# Side-chain preferences of a minibinder for HypA

The target is the hydrogenase nickel incorporation protein HypA, from the Terrabacteria group: MHEAGLARDLISKAEDLAIADGARRVTAVTVRIGALANVTGEHLREHFAEEAKGTLAEGAVVEVVQGPDGEGALSDPYSMDLLLVGIEVEEGG

The starting design is a 75-residue minibinder: MPKLRLYLRDDRIVPSLELDGRPLDGFGAPVEVPRDPAERRRLVRAAIAEARRRAAALGLPLRVVYIPARPERLR

Here is the predicted structure of the unmutated complex.
């Protein structure tokens, strides 16, 4: 289950940053999906929602940015990859 | 729902604070990025502390958005 492993890695990275910052929770993560990565945003979101239960990222929105397709995918050095491009955290009041 | 977002871009400490997607005046002049990682952390913490103060004054939640200079590949 490749998407479950990607979701766990994403959550781990987001939690590490949130804990270092002292944040209360992760509210969004932004992932760029390469056109040749053979992963859909829909499947990533499904796995993320399940894997995030009980973590600081529970309920976080997964924002997806699609990498270039067609001829652009051939020029994209990350066309087979998923990239973490940003996270959003909620600071405690 | 209104919220404050503080954007922290890793390749330059240029904090920006937005309310409903609109930049707020008077928050953070651009800061030259220190070479020392500890000084960078202190500047980031100071920006977050000021954003928290403004969020509390407005009664709004604060979100902090971290944008790395180089996107990290997931495995």
């Amino acid at each position: 289950m490749h998407e479950a492993g990607l979701a766990r890695d994403l959550i781990s990275k987001a939690e590490d940053l949130a804990i270092a910052d002292g944040a209360r929770r992760v509210t969004a993560v932004t992932v760029r999906i390469g056109a040749l990565a053979n992963v859909t945003g829909e499947h990533l979101r499904e796995h993320f929602a399940e894997e995030a239960k009980g973590t600081l990222a529970e309920g976080a929105v997964v924002e997806v940015v699609q990498g270039p397709d067609g001829e652009g995918a051939l020029s994209d050095p990350y066309s087979m990859d998923l990239l973490l491009v940003g996270i959003e955290v909620e600071e405690g009041g | 729902m209104p919220k404050l977002r503080l954007y922290l871009r890793d390749d330059r400490i240029v904090p920006s604070l937005e309310l409903d997607g609109r930049p707020l005046d008077g928050f953070g002049a651009p800061v030259e990025v220190p070479r020392d990682p500890a000084e960078r952390r202190r500047l980031v913490r100071a920006a977050i502390a000021e954003a928290r103060r403004r969020a509390a004054a407005l009664g709004l939640p604060l979100r902090v958005v971290y944008i790395p200079a180089r996107p990290e590949r997931l495995r």

The site comprises a target strand, running from L82 to V89, and a neighbouring target helix that carries L10, K13, L17 and D21. The binder pairs its third strand with the target strand through the backbones of V64 and Y66, and its tail continues the pairing at E72 and L74. Its first helix reaches target E91. No assay stands behind this account: all structures and effects on binding are computed predictions. Residues belong to the binder unless identified as the target's.

## The tail, the pairing strand and their surroundings

Compared with the starting design, the L74Q mutant is predicted to bind more weakly. In the tail, L74 rests against target L10, V31 and L82 and forms a backbone hydrogen bond with the last of these. The mutant cannot be placed reliably, but a polar amide probably suits this hydrophobic patch poorly. Leucine stays.

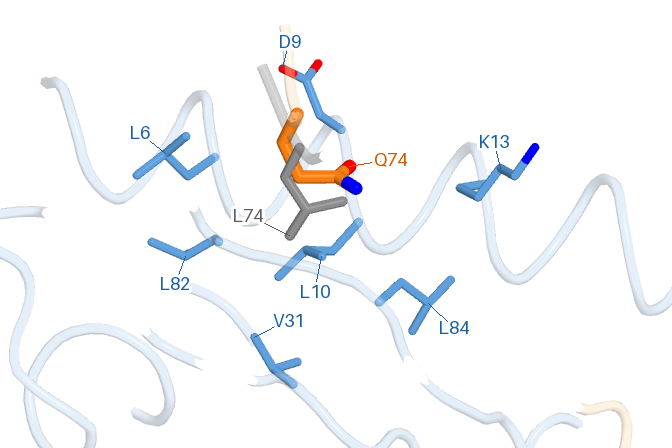
L74Q near target L10, V31 and L82, with the old side chain in gray, the new one in orange and target residues in blue. The close-ups each come from a single predicted structure, whose polar contacts are dashed; the description keeps to bonds found in a majority of the models.

In the model, Y66N appears to compromise binding severely. From the third strand, Y66 lies against target L17, D21 and I87 and hydrogen bonds to that aspartate. No dependable pose emerges with asparagine, which is presumably too small and polar to cover the same surface. The mutation is discarded.

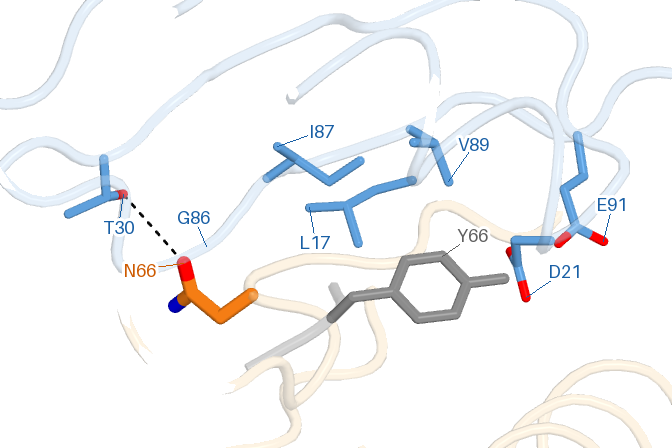
Y66N beside target L17, D21 and I87.

Consider R12E, which is predicted to improve binding. Neither residue at this loop position touches the target consistently, so contacts do not explain the gain, although the charge reversal might act at a distance. This mutant becomes the best design so far.

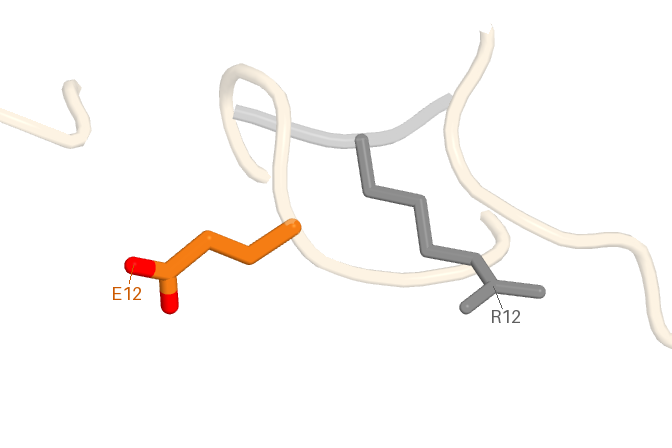
R12E, with no target residue near enough to be drawn.

The P68E mutant is predicted to bind the target much worse than that design. P68, on the third strand, sits against target V85, whereas glutamate only grazes target V85 and G86. The binder shifts, losing the links from R5 to target E88 and from L62 to target E91, while R41 and V44 meet the target helix. Proline's compact, rigid ring may help seat the strand, and it is retained.

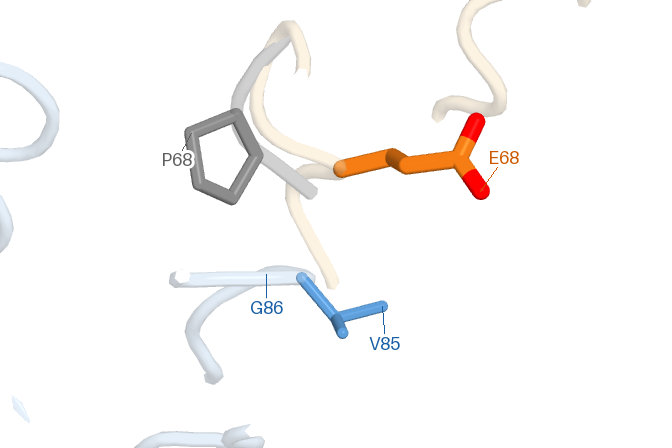
P68E near target V85 and G86, with the old binder laid onto the new pose.

The sequence containing R52K binds with about the same computed tightness. On the first helix, lysine preserves arginine's salt bridge to target E91 and adds a hydrogen bond to the backbone of target G92, while P71 loses touch with target V85. Either positive side chain seems adequate, and the mutation is not carried forward.

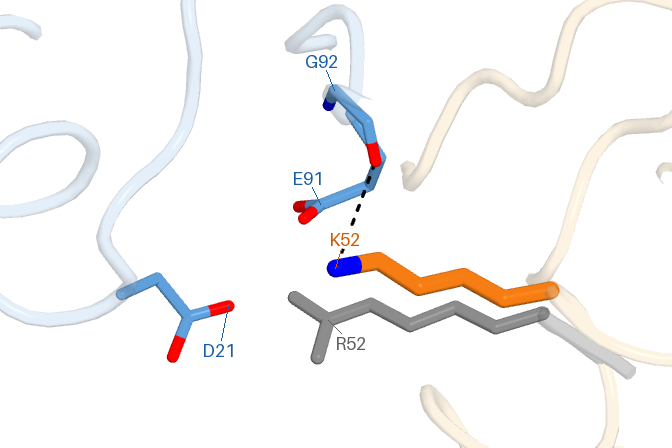
R52K with target D21, E91 and G92.

E72I in the binder's tail is expected to raise affinity greatly. Both residues lie against target K13 and share a backbone hydrogen bond with target L84, but isoleucine also packs against that leucine. This added hydrophobic contact plausibly drives the gain. Elsewhere, L8, R40 and R41 gather around target D21, as R5 releases target E88 and L62 releases target E91. The best design so far is now R12E+E72I.

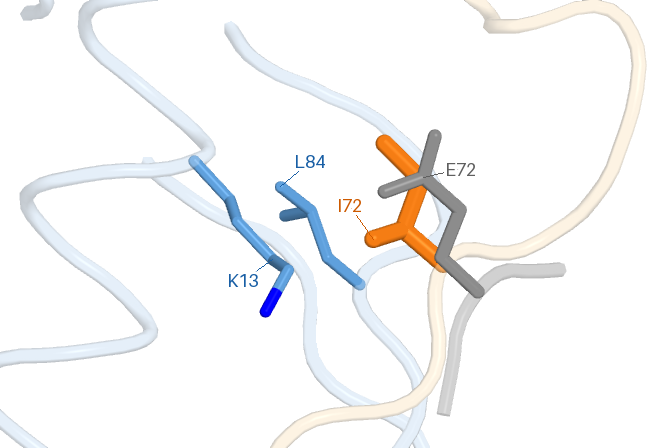
E72I beside target K13 and L84.

## The third strand and the first helix

Against R12E+E72I, the V64F mutant is predicted to bind far more weakly. Phenylalanine keeps valine's backbone hydrogen bond and packing with target V89 and also reaches target E91. However, L8, R40 and R41 all leave target D21, while K3 and R5 form salt bridges with target E88. The bulky ring may disturb the binder's seating, and valine is kept.

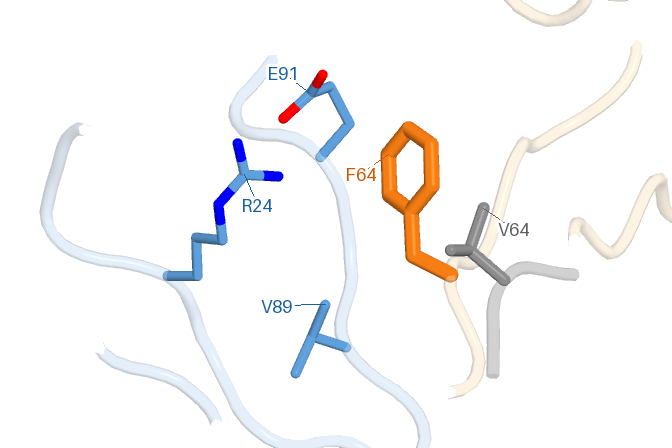
V64F with target R24, V89 and E91.

In the prediction, I48L appears to weaken binding sharply. I48, on the first helix, contacts target E91, whereas leucine merely brushes target D21. Again L8, R40 and R41 lose their hold on target D21, and the earlier contacts of R5 and L62 return. Since the two residues are isomers, shape probably matters more here than hydrophobicity. Isoleucine stays.

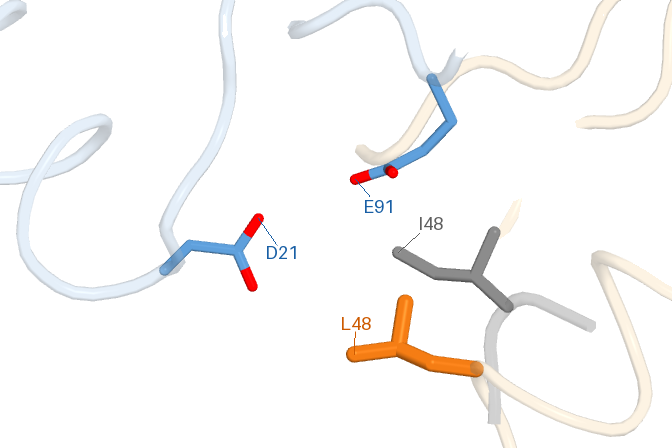
I48L near target D21 and E91.

Next comes P68A, which greatly worsens modelled binding. Proline now touches target L17 as well as target V85, and the alanine mutant has no trustworthy pose. A small neutral residue thus fares badly, as glutamate does, suggesting that the ring's packing or its restraint on the backbone is what counts. Proline again remains.

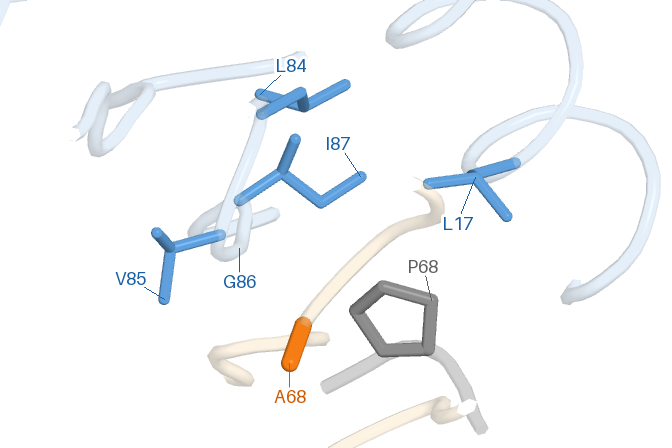
P68A among target L17, V85 and I87.

The Y66I mutant is predicted to bind the target worse. In the best design so far, tyrosine spans target L17, A18, D21, A23, I87 and V89. Isoleucine preserves the strand pairing but gives up packing with target A18, A23 and I87, along with a hydrogen bond to the backbone of target D21. A branched aliphatic group apparently fills this site less well than a ring, and it is not adopted.

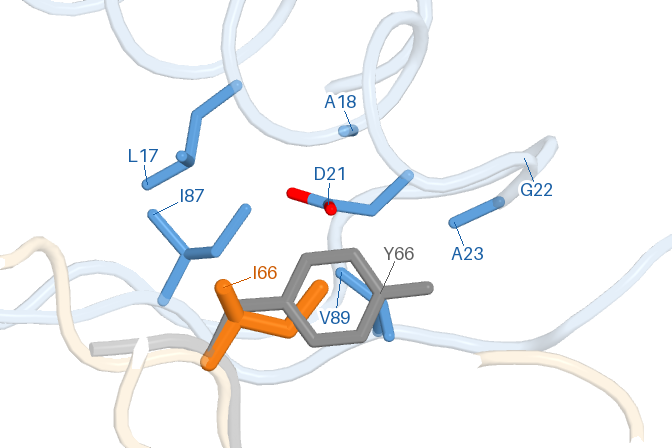
Y66I among target L17, A18, D21, A23, I87 and V89.

The sequence containing I67F is computed to bind more loosely. I67 only skims target V85 and G86, while phenylalanine settles against that valine. The contacts do not account for the loss, a reminder that added packing need not help. The mutation is dropped.

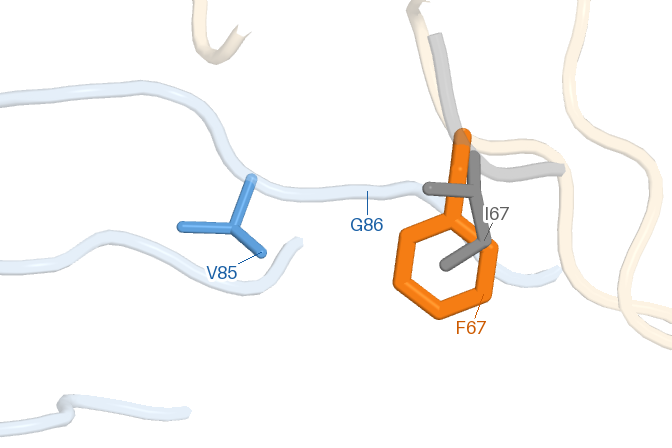
I67F beside target V85 and G86.

## The helix face, the strands and the loops

R41I+I67Y+L74V in the binder is expected to lower affinity substantially. On the helix, I41 lacks arginine's contacts with target D21 and G22, and L8, R40 and V44 also part from that aspartate. Y67 meets target G86, while V74 keeps leucine's contacts and adds target L6 and D9. Disengagement from target D21 may be responsible, but no single mutation can be blamed, and none is kept.

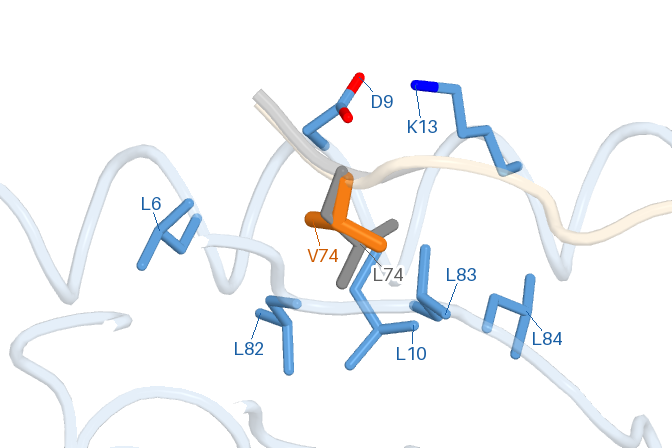
L74V with target L6, D9, L10 and L82.

The R40K mutant and the best design so far are predicted to bind about equally. Lysine forfeits the salt bridge to target D21 and scarcely reaches target I19. Its helix neighbours R41 and V44 move from target D21 to target I19, and K3 gains a salt bridge with target E88. The new contacts may offset the lost ones. Arginine is retained.

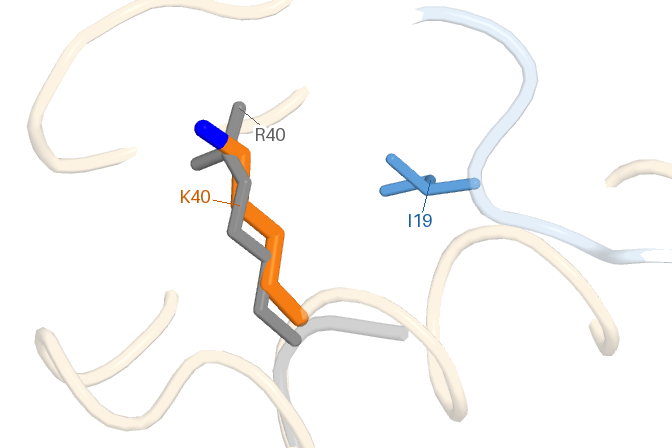
R40K near target I19, with the old binder laid onto the new pose.

In the model, R41Y appears to be neutral. Tyrosine keeps arginine's contact with target G22 but not with target D21, while R45 now engages both and forms a salt bridge with target E91. The helix seems able to share this work among its side chains. The best design so far is unchanged.

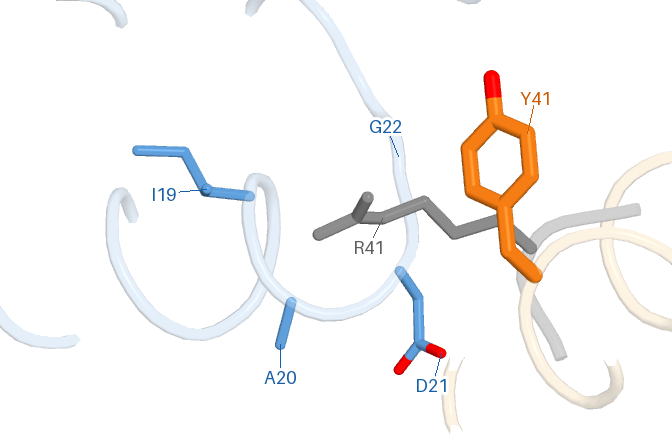
R41Y beside target I19, A20, D21 and G22.

Consider L8N+R41Q+R63S, which markedly worsens predicted binding. N8, on the first strand, loses leucine's contact with target D21, and Q41 trades target D21 and G22 for a glancing touch on target A20. On the third strand, S63 hydrogen bonds to target E88 but cannot replace arginine's salt bridges to target E63 and E88. Y66 also slips off target L17 and A18. Any of these losses could contribute, and all three mutations are discarded.

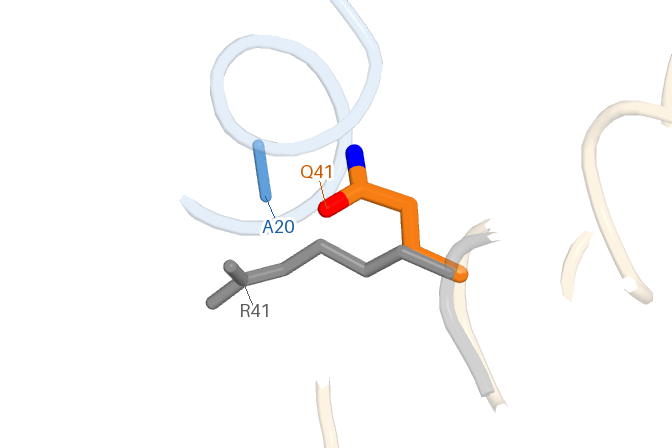
R41Q near target A20, with the old binder laid onto the new pose.

The P71E mutant is predicted to bind the target about as well as the best design so far. Glutamate lies against target L83 and V85 just as proline does, probably through its methylene groups. Unlike P68, this tail proline seems replaceable, though the mutation is not carried forward.

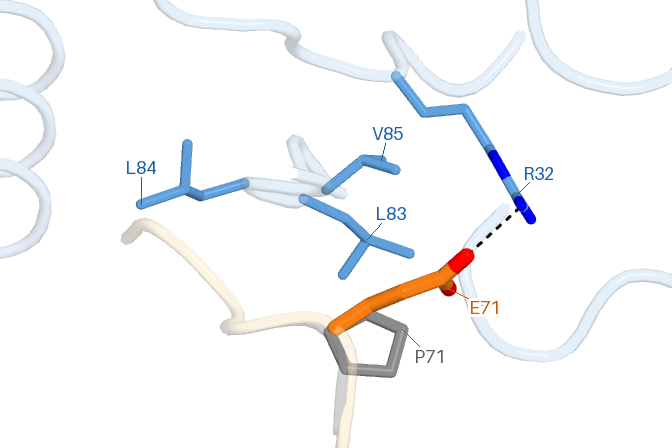
P71E with target R32, L83 and V85.

The sequence containing V33A+Y66F+A69E is computed to bind more tightly. Loop positions 33 and 69 make no lasting target contact before or after. F66 keeps the strand pairing and the packing with target A18, D21, A23, I87 and V89, but loses the contact with target L17 and the hydrogen bond to the backbone of target D21. The tyrosine hydroxyl therefore looks dispensable in this setting. The contacts do not explain the gain, nor can it be assigned to one mutation. All three are kept.

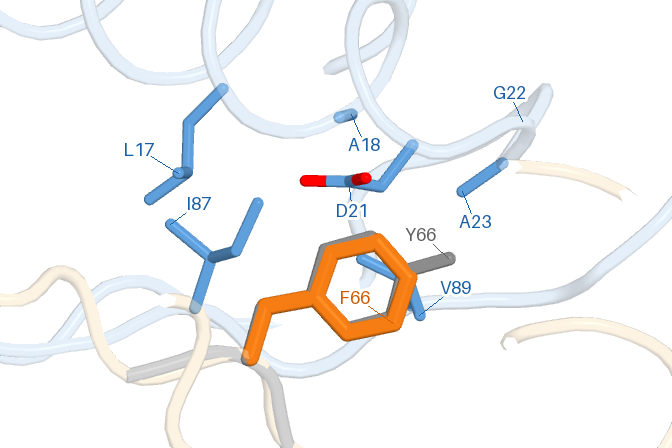
Y66F among target A18, D21, A23, I87 and V89.

## The interface as a whole

The best design overall, R12E+V33A+Y66F+A69E+E72I, is predicted to bind far better than the start, with a confidently modelled interface: MPKLRLYLRDDEIVPSLELDGRPLDGFGAPVEAPRDPAERRRLVRAAIAEARRRAAALGLPLRVVFIPERPIRLR

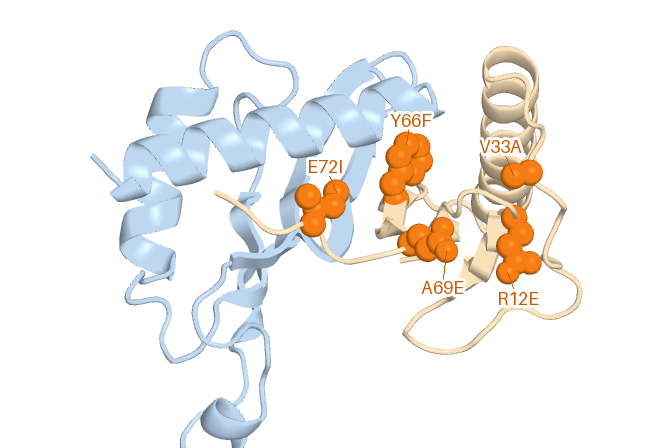
The final complex, with the target in pale blue, the binder in pale orange and the side chains that differ from the start as orange spheres.

The predictions favor a binder whose backbone pairs with target L82, L84, I87 and V89, supported by closely fitting nonpolar side chains. These are valine at 64, an aromatic ring at 66, proline at 68, isoleucine at 72 against target K13 and L84, and leucine at 74 against target L10 and L82. Around this core, L8, R40, R41 and V44 surround target D21, while R45, R63 and R73 form salt bridges with target E91, E88 and D81, respectively. There is some latitude at the margins, where lysine at 40 or 52, tyrosine at 41 and glutamate at 71 are each tolerated. Away from the interface, glutamate is preferred to arginine at 12.

The predictions disfavor polar amides at 66 and 74, isoleucine at 66, replacement of P68, phenylalanine at 64 or 67, and even the seemingly conservative exchange of I48 for leucine. Hydrophobic bulk appears to help only where its shape matches the target's surface.